What makes a minibinder fit the Magnetobacterium response regulator receiver protein?

The target is a response regulator receiver protein from Magnetobacterium, and the chain used here may be only one domain of it. Proteins of this family relay signals in bacteria, typically by being phosphorylated on an aspartate. Every structure and binding outcome below was computed, and nothing was measured at the bench.

Target sequence: MNTLIVDDEEVTTKMLKRLFSRYGLCDVADSGDTAIALFKDAYGGGSPYDLIVMDVMMPGTTGIEAYEVIREYERQCGVKNGSEAKIILMTGLGISREIFRIYKTSCMAYLYKPIDMKELLNVLNQLNLPLNGDISLQSLQSSYLPTTE

The site is built mostly from two target helices. One supplies E10, V11, T12, K14, M15, R18, L19 and R22, and the other M117, K118 and L121. Loop residues E9, L93, P114, I115 and D116 complete it. It is therefore a mixed surface: greasy patches around M15, L19, M117 and L121, with acids at E9 and E10 and bases at K14, R18 and R22.

The binder is a 69-residue minibinder that uses two helices and the loop between them.

Starting binder sequence: MSLEDLLEVARQVQTQLNNIVTLVDLFADLSGQDQADFAADFLEEVAKYGPRQLRKARRRARRRARARG

Predicted complex (target, then binder):
């Protein structure tokens, strides 16, 4: 599974990169413009990203703007609905609740910042992107639950 | 900067600390030393994260005050 992480916050990108690098190529962009460029390069090079985890609130090109550019690029390249890259938008409070309800699809989801890793893994399962290897919902449930009394 | 702004920064730090624990548990197949090494690295990053978020919150509060004045 090839992953692109788009966030300018170092702790978030380092944690996500550590996680996703276990399961394939994981690239990091610190801006929406860099994310668009990396997406186009990966697509043109025959190794498109399966997953994009992207901050909405970035200076310059926002995550929503980058999302729109990426979707238009996929449309122009003939990518069919349902075969688009899965995109998780990381968002702040308030507006994110409204967006989450409106835009939740098989190819798009929202997470509130700062990202909770357990919530991220649940969203990945909802998007039909179970992580390859040793990580599973059962493993998460065992590790997340406090010691059973 | 309001108390609510400060408590939001605190919640942000708490989430990042909880993420370290979650990642350690997810990587249970790594050696204990490997888990300890990346947990220590992330603890150092979270230690930088808190002050950075506080500075961002102060800048936003100052901009809000200037825009109203």
């Amino acid at each position: 599974m090839n992953t692109l992480i788009v966030d300018d916050e170092e702790v978030t990108t380092k944690m996500l990169k550590r996680l996703f690098s276990r399961y394939g190529l994981c690239d990091v962009a610190d801006s929406g413009d860099t994310a668009i460029a990396l997406f186009k390069d990966a697509y043109g090079g025959g190794s498109p990203y399966d997953l994009i985890v992207m901050d909405v609130m970035m200076p310059g090109t926002t995550g929503i703007e980058a999302y729109e550019v990426i979707r238009e690029y996929e449309r122009q390249c003939g990518v069919k609905n349902g075969s688009e890259a899965k995109i998780i938008l990381m968002t702040g409070l308030g507006i994110s609740r409204e967006i989450f309800r409106i835009y939740k699809t098989s190819c798009m989801a929202y997470l509130y910042k700062p990202i909770d890793m357990k919530e991220l893994l649940n969203v990945l399962n909802q998007l039909n992107l179970p992580l390859n290897g040793d990580i599973s919902l059962q493993s998460l449930q065992s590790s997340y639950l406090p010691t059973t009394e | 900067m309001s108390l609510e702004d400060l408590l939001e920064v605190a919640r942000q730090v708490q989430t990042q600390l909880n993420n370290i624990v979650t990642l350690v548990d997810l990587f249970a197949d790594l050696s204990g030393q490997d888990q300890a090494d990346f947990a220590a690295d992330f603890l150092e990053e979270v230690a930088k994260y808190g002050p950075r978020q506080l500075r961002k919150a102060r800048r936003r509060a100052r901009r809000r005050a200037r825009a109203r004045g």

In the starting model, binder helix 1 laid Q12, T15, Q16, N19, I20, T22, L23 and L26 along the target's P114, V11, M15, M117, K118 and L121. In the loop, binder F27 covered target R18, L19 and R22, while binder D29 formed a salt bridge with target R22. On helix 2, F38 and F42 sat against the R18 region, E45 paired with K14, and Y49, R52, Q53 and K56 gathered around E9. Each candidate below changed the incumbent, meaning the best design so far.

The first candidate carried E45→R, on binder helix 2. Predicted binding was far weaker, and the starting design stayed the incumbent. E45 had formed a salt bridge with target K14 and touched V11, despite having the like-charged E10 nearby. The arginine variant gave no bound arrangement the model trusted. Probably the positive charge was repelled by K14.

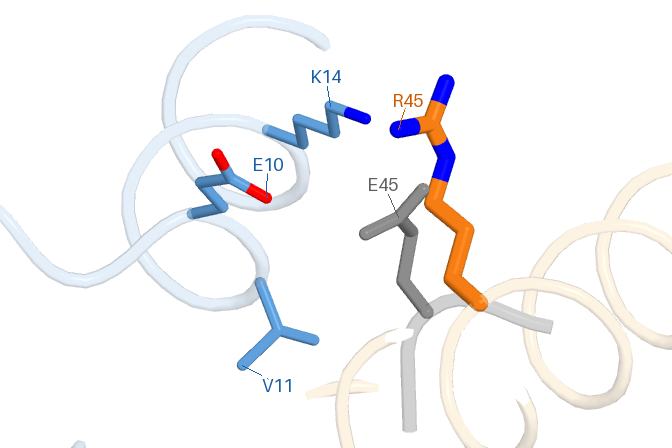
Close-up of E45→R laid onto the earlier design's pose, with the old side chain in gray, the new one in orange and target residues E10, V11 and K14 in blue. Here and below, any dashes link polar atoms that lie close in one sampled model; the text goes by what most predictions agree on, which may be fewer bonds.

Next came D29→V + Y49→R, one replacement in the loop and one on helix 2. The pair was predicted to be severely damaging and was dropped. D29 had been paired with target R22, and Y49 had rested on E9 and V11; no reliable pose remained to show what replaced those contacts. Valine cannot form a salt bridge, which may have contributed, but the two changes can't be separated.

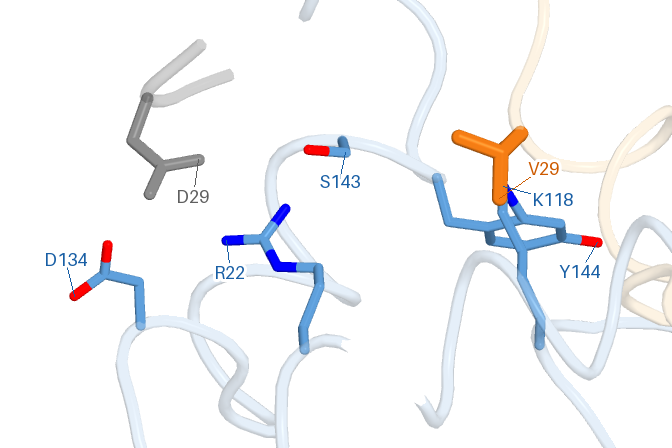
Close-up of D29→V laid onto the earlier design's pose, with target residues R22, K118, D134, S143 and Y144.

F42→G removed an entire side chain from helix 2. Predicted binding became far weaker, so F42 stayed. The phenylalanine had covered target K14, M15 and R18, and glycine has no side chain to cover anything. That loss of hydrophobic contact is the likely reason, though glycine can also loosen a helix.

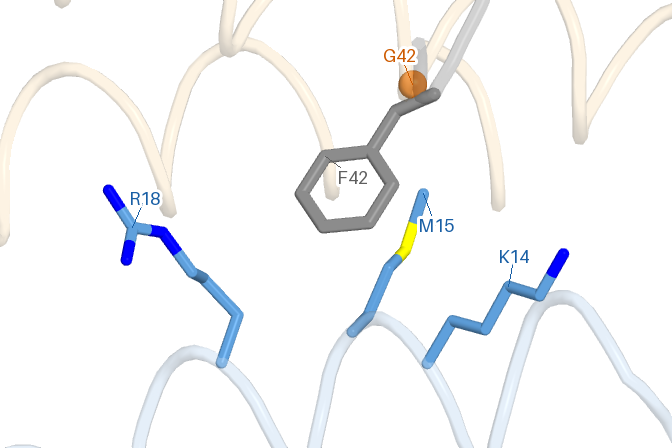
Close-up of F42→G laid onto the earlier design's pose, with target residues K14, M15 and R18.

D25→R swapped an acid for a base on helix 1. This too was predicted to be severely damaging, and the incumbent stood. D25 had no steady contact with the target, and the variant yielded no dependable pose, so the contacts do not explain the result.

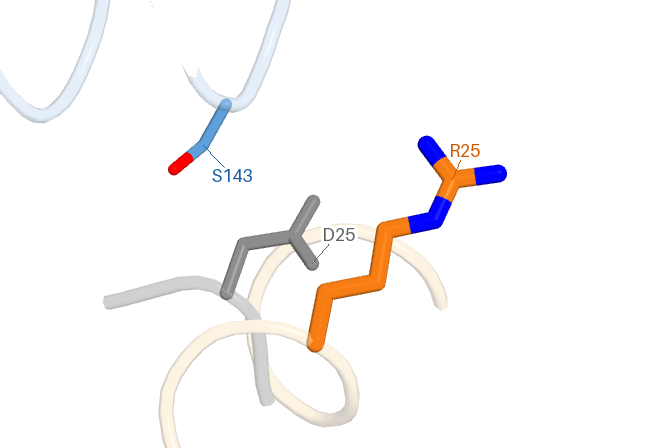
Close-up of D25→R laid onto the earlier design's pose, with target residue S143.

The next candidate combined N19→I + D29→K. It was predicted to bind far more weakly and was not kept. N19, on helix 1, had touched target M15 and M117 while its side chain hydrogen-bonded to the backbone of I115 and M117. Isoleucine's side chain cannot make those hydrogen bonds, and lysine at 29 would put a positive charge facing R22. Either change could plausibly hurt; the pair does not say which did.

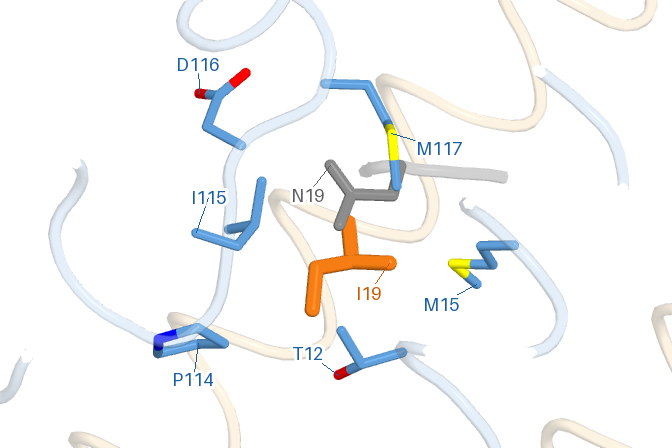
Close-up of N19→I laid onto the earlier design's pose, with target residues T12, M15, P114, I115, D116 and M117.

N19→Q then tested position 19 by itself. Predicted binding was again far weaker, and N19 was retained. Glutamine carries the same amide group as asparagine on a side chain one carbon longer, yet the model found no convincing pose. The likely inference is that the length matters here as well as the polar group.

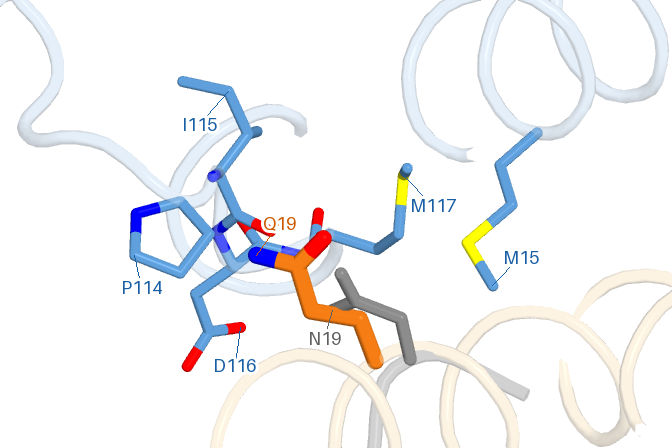
Close-up of N19→Q laid onto the earlier design's pose, with target residues M15, P114, I115, D116 and M117.

Q12→M put a greasy side chain near the start of helix 1. Predicted binding was stronger, so M12 was carried forward into a new incumbent. Both the old glutamine and the new methionine rested on target P114. Methionine is probably the better partner because a nonpolar side chain suits a proline surface and gives up less contact with water.

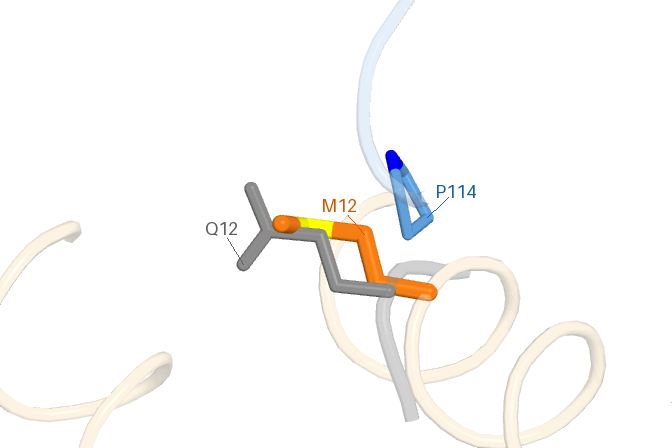
Close-up of Q12→M, with target residue P114.

N19→Y + L23→F enlarged two neighbors on helix 1. The combination was predicted to be severely damaging, and both original residues stayed. N19 had its hydrogen bonds to the I115 and M117 backbone, and L23 sat against target M15, L19 and M117. No trustworthy pose came back. Added bulk may not fit there, but the share of blame belonging to L23→F is unknown.

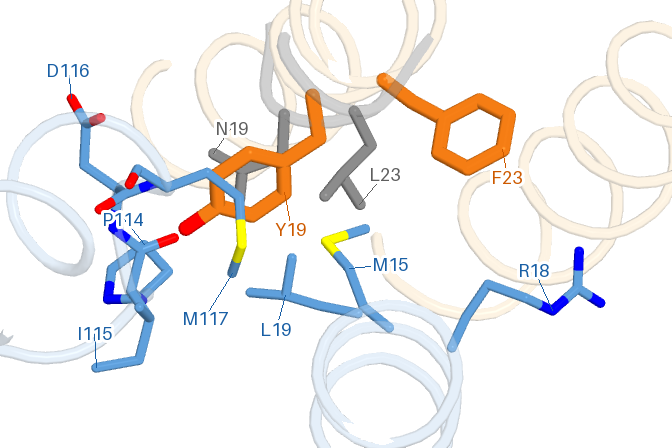
Close-up of N19→Y + L23→F laid onto the earlier design's pose, with target residues M15, R18, L19, P114, I115, D116 and M117.

A28→S was a small change in the loop, adding one hydroxyl. It was predicted to be advantageous, and S28 joined M12 in the incumbent. Neither alanine nor serine made a steady contact with the target, so the interface offers no explanation for the gain.

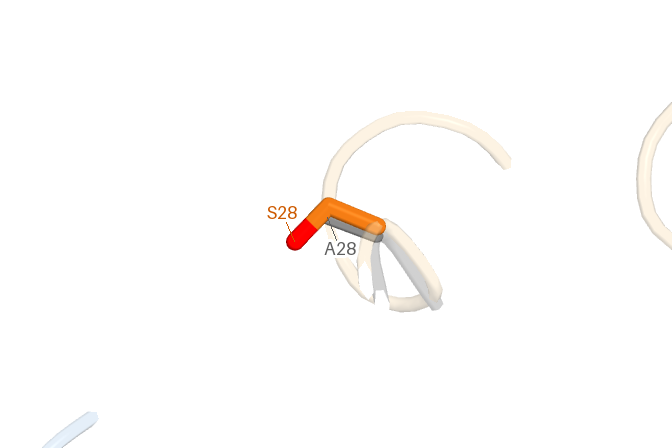
Close-up of A28→S with the old binder laid onto the new pose; no target residue is close enough to be drawn.

T22→W replaced a small helix 1 residue with the largest side chain available. Predicted binding was weaker, and T22 stayed. The threonine had touched target M117; the tryptophan reached M117, K118 and L140. Elsewhere, binder E8, Q16 and E45 gained contacts with L93, P114 and E10, but L26 lost its contact with L121. A likely reading is that the bulky ring disturbed the neighboring fit.

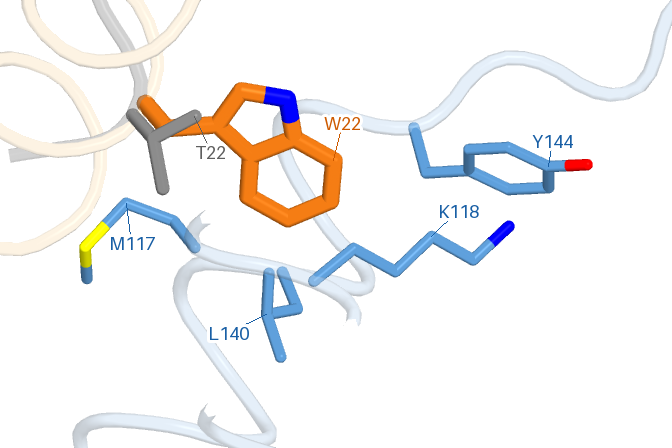
Close-up of T22→W, with target residues M117, K118, L140 and Y144.

L26→Y, at the end of helix 1, was also predicted to bind more weakly, so the leucine remained. L26 had rested on target L121. The tyrosine touched L19, L121 and N132 and hydrogen-bonded to target Y23 and N132, while binder Q53 showed a hydrogen bond to E9. More contacts did not bring stronger predicted binding; the cost of burying a polar hydroxyl may have outweighed them.

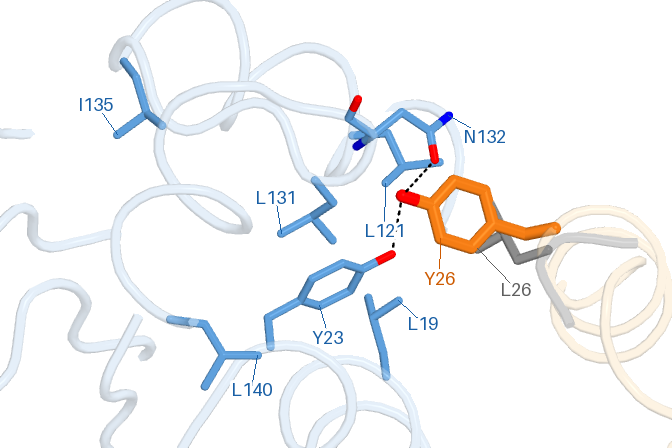
Close-up of L26→Y, with target residues L19, Y23, L121, L131, N132, I135 and L140.

F38→Y added a hydroxyl to an aromatic ring on helix 2. It was tolerated, with predicted binding about the same, and the incumbent kept F38. Both side chains lay against target R18, though binder F42 lost its contact with K14. The ring common to both residues probably accounts for the similar result.

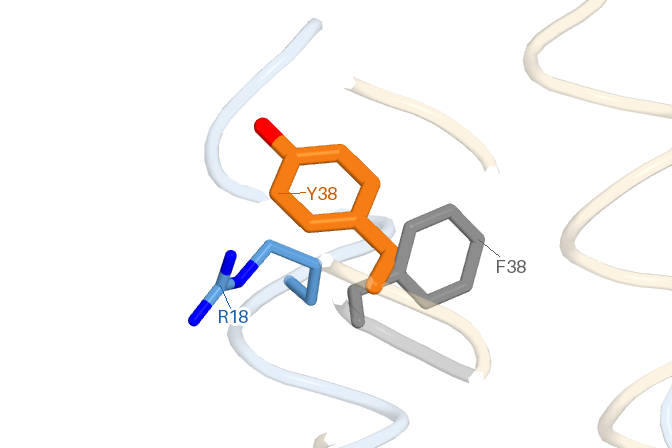
Close-up of F38→Y, with target residue R18.

D29→E kept the negative charge in the loop and lengthened the side chain by one carbon. Predicted binding was far weaker, and D29 stayed. The aspartate had been in a salt bridge with target R22, and no confident arrangement was found for the glutamate. Charge alone evidently does not satisfy the model here; side-chain length probably counts too.

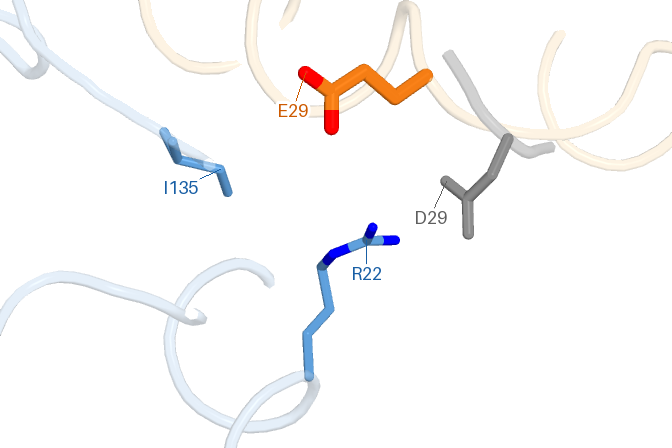
Close-up of D29→E laid onto the earlier design's pose, with target residues R22 and I135.

F38→Q + E45→D changed two helix 2 positions. Predicted binding was far weaker, and neither replacement was kept. Q38 exchanged the ring's contact with target R18 for a hydrogen bond, D45 paired with both K14 and R18, and binder D41 also gained a salt bridge with R18. F42 lost its contact with K14. Extra polar links evidently did not make up for what was lost, but the pair leaves the cause open.

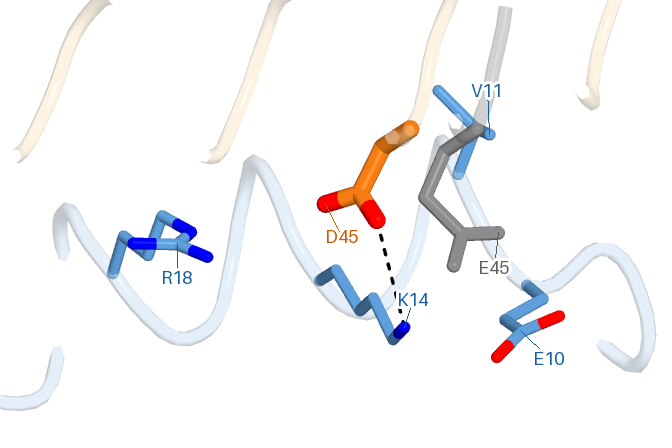
Close-up of E45→D, with target residues E10, V11, K14 and R18.

Q16→L + Y49→L placed a leucine on each helix. The pair was predicted to be severely damaging and was rejected. Q16 had only grazed target V11, T12, M15 and P114, whereas Y49 rested on E9 and V11. With no reliable pose, losing the tyrosine's ring and hydroxyl is a possible cause, not an isolated one.

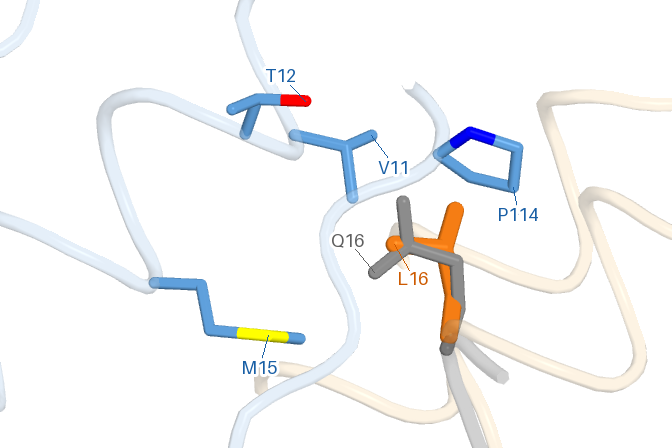
Close-up of Q16→L, with target residues V11, T12, M15 and P114.

F38→V + D41→E trimmed one helix 2 side chain and lengthened another. Predicted binding was stronger, and V38 and E41 were carried forward with M12 and S28. V38 only grazed target R18, where F38 had rested on it, and neither D41 nor E41 held a steady contact. Binder K56 showed a salt bridge with target E9. The contacts do not clearly account for the gain, nor show which replacement brought it.

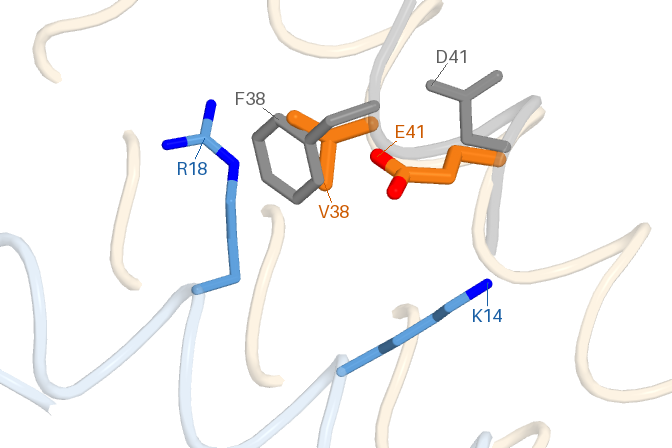
Close-up of F38→V + D41→E, with target residues K14 and R18.

F42→L returned to the position where glycine had been tried. This time the replacement was tolerated: predicted binding was about the same, and F42 stayed. Leucine kept the contacts with target K14 and M15 but lost R18, and the K56 to E9 salt bridge disappeared. A sizeable hydrophobic side chain seems to be enough here, aromatic or not.

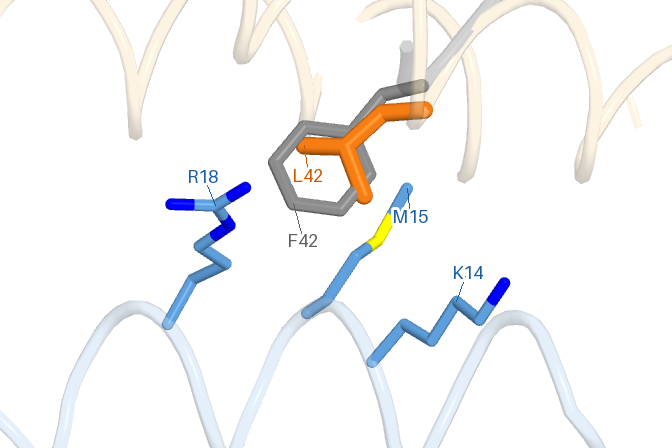
Close-up of F42→L, with target residues K14, M15 and R18.

F27→M + P51→E paired a loop residue with one on helix 2. Predicted binding was about the same, so the incumbent did not change. M27 still covered target R18 and R22 but lost L19; position 51 had no steady contact either way. Binder L23 exchanged M15 for R18, and E45 lost V11. Methionine is also hydrophobic, which may be why the pair was tolerated.

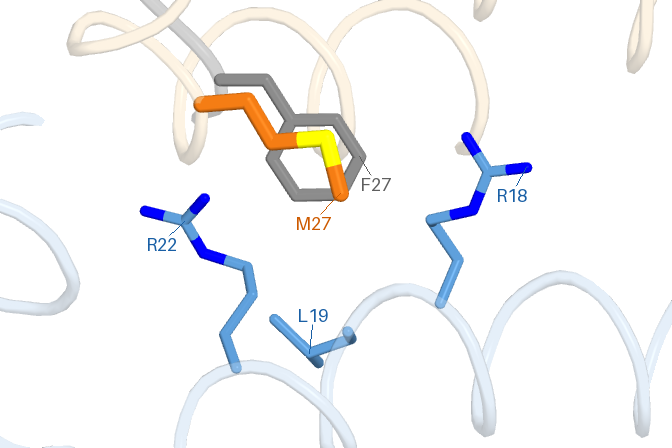
Close-up of F27→M, with target residues R18, L19 and R22.

The overall best was therefore the design carrying Q12→M, A28→S, F38→V and D41→E, with predicted binding far stronger than that of the start.

Final binder sequence: MSLEDLLEVARMVQTQLNNIVTLVDLFSDLSGQDQADVAAEFLEEVAKYGPRQLRKARRRARRRARARG

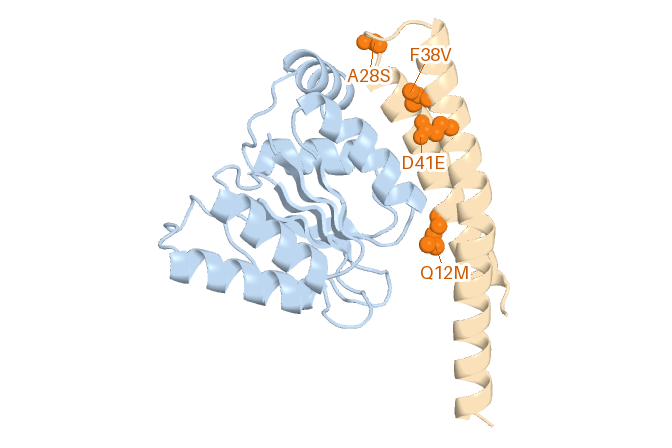
The whole final complex, with the target in pale blue, the binder in pale orange and the side chains that differ from the start as orange spheres.

What does this target want from a binder? The predictions favor an asparagine at 19, touching target M15 and M117 and hydrogen-bonding to the backbone of I115 and M117; even glutamine failed there. They favor aspartate at 29 opposite R22, where glutamate did not substitute. Position 45 should be glutamate facing K14: arginine was strongly disfavored, while aspartate was tried only alongside F38→Q and remains uncertain.

Position 42 needs a substantial hydrophobic side chain over K14 and M15, and phenylalanine and leucine both served. Methionine at 12 suits P114. Threonine at 22 and leucine at 26 did better than larger aromatics, even though those reached more of the target. Position 38 accepted tyrosine, and accepted valine when paired with D41→E. Keep D25 as well, although its role is unexplained.

Y49 and L23 are best left alone for now, since they were changed only in combinations that failed. T15, R52, Q53 and K56 make contacts in the final model but were never replaced, so their importance is untested. Above all, avoid reversing charge opposite K14, and don't take a longer contact list as a sign of stronger predicted binding.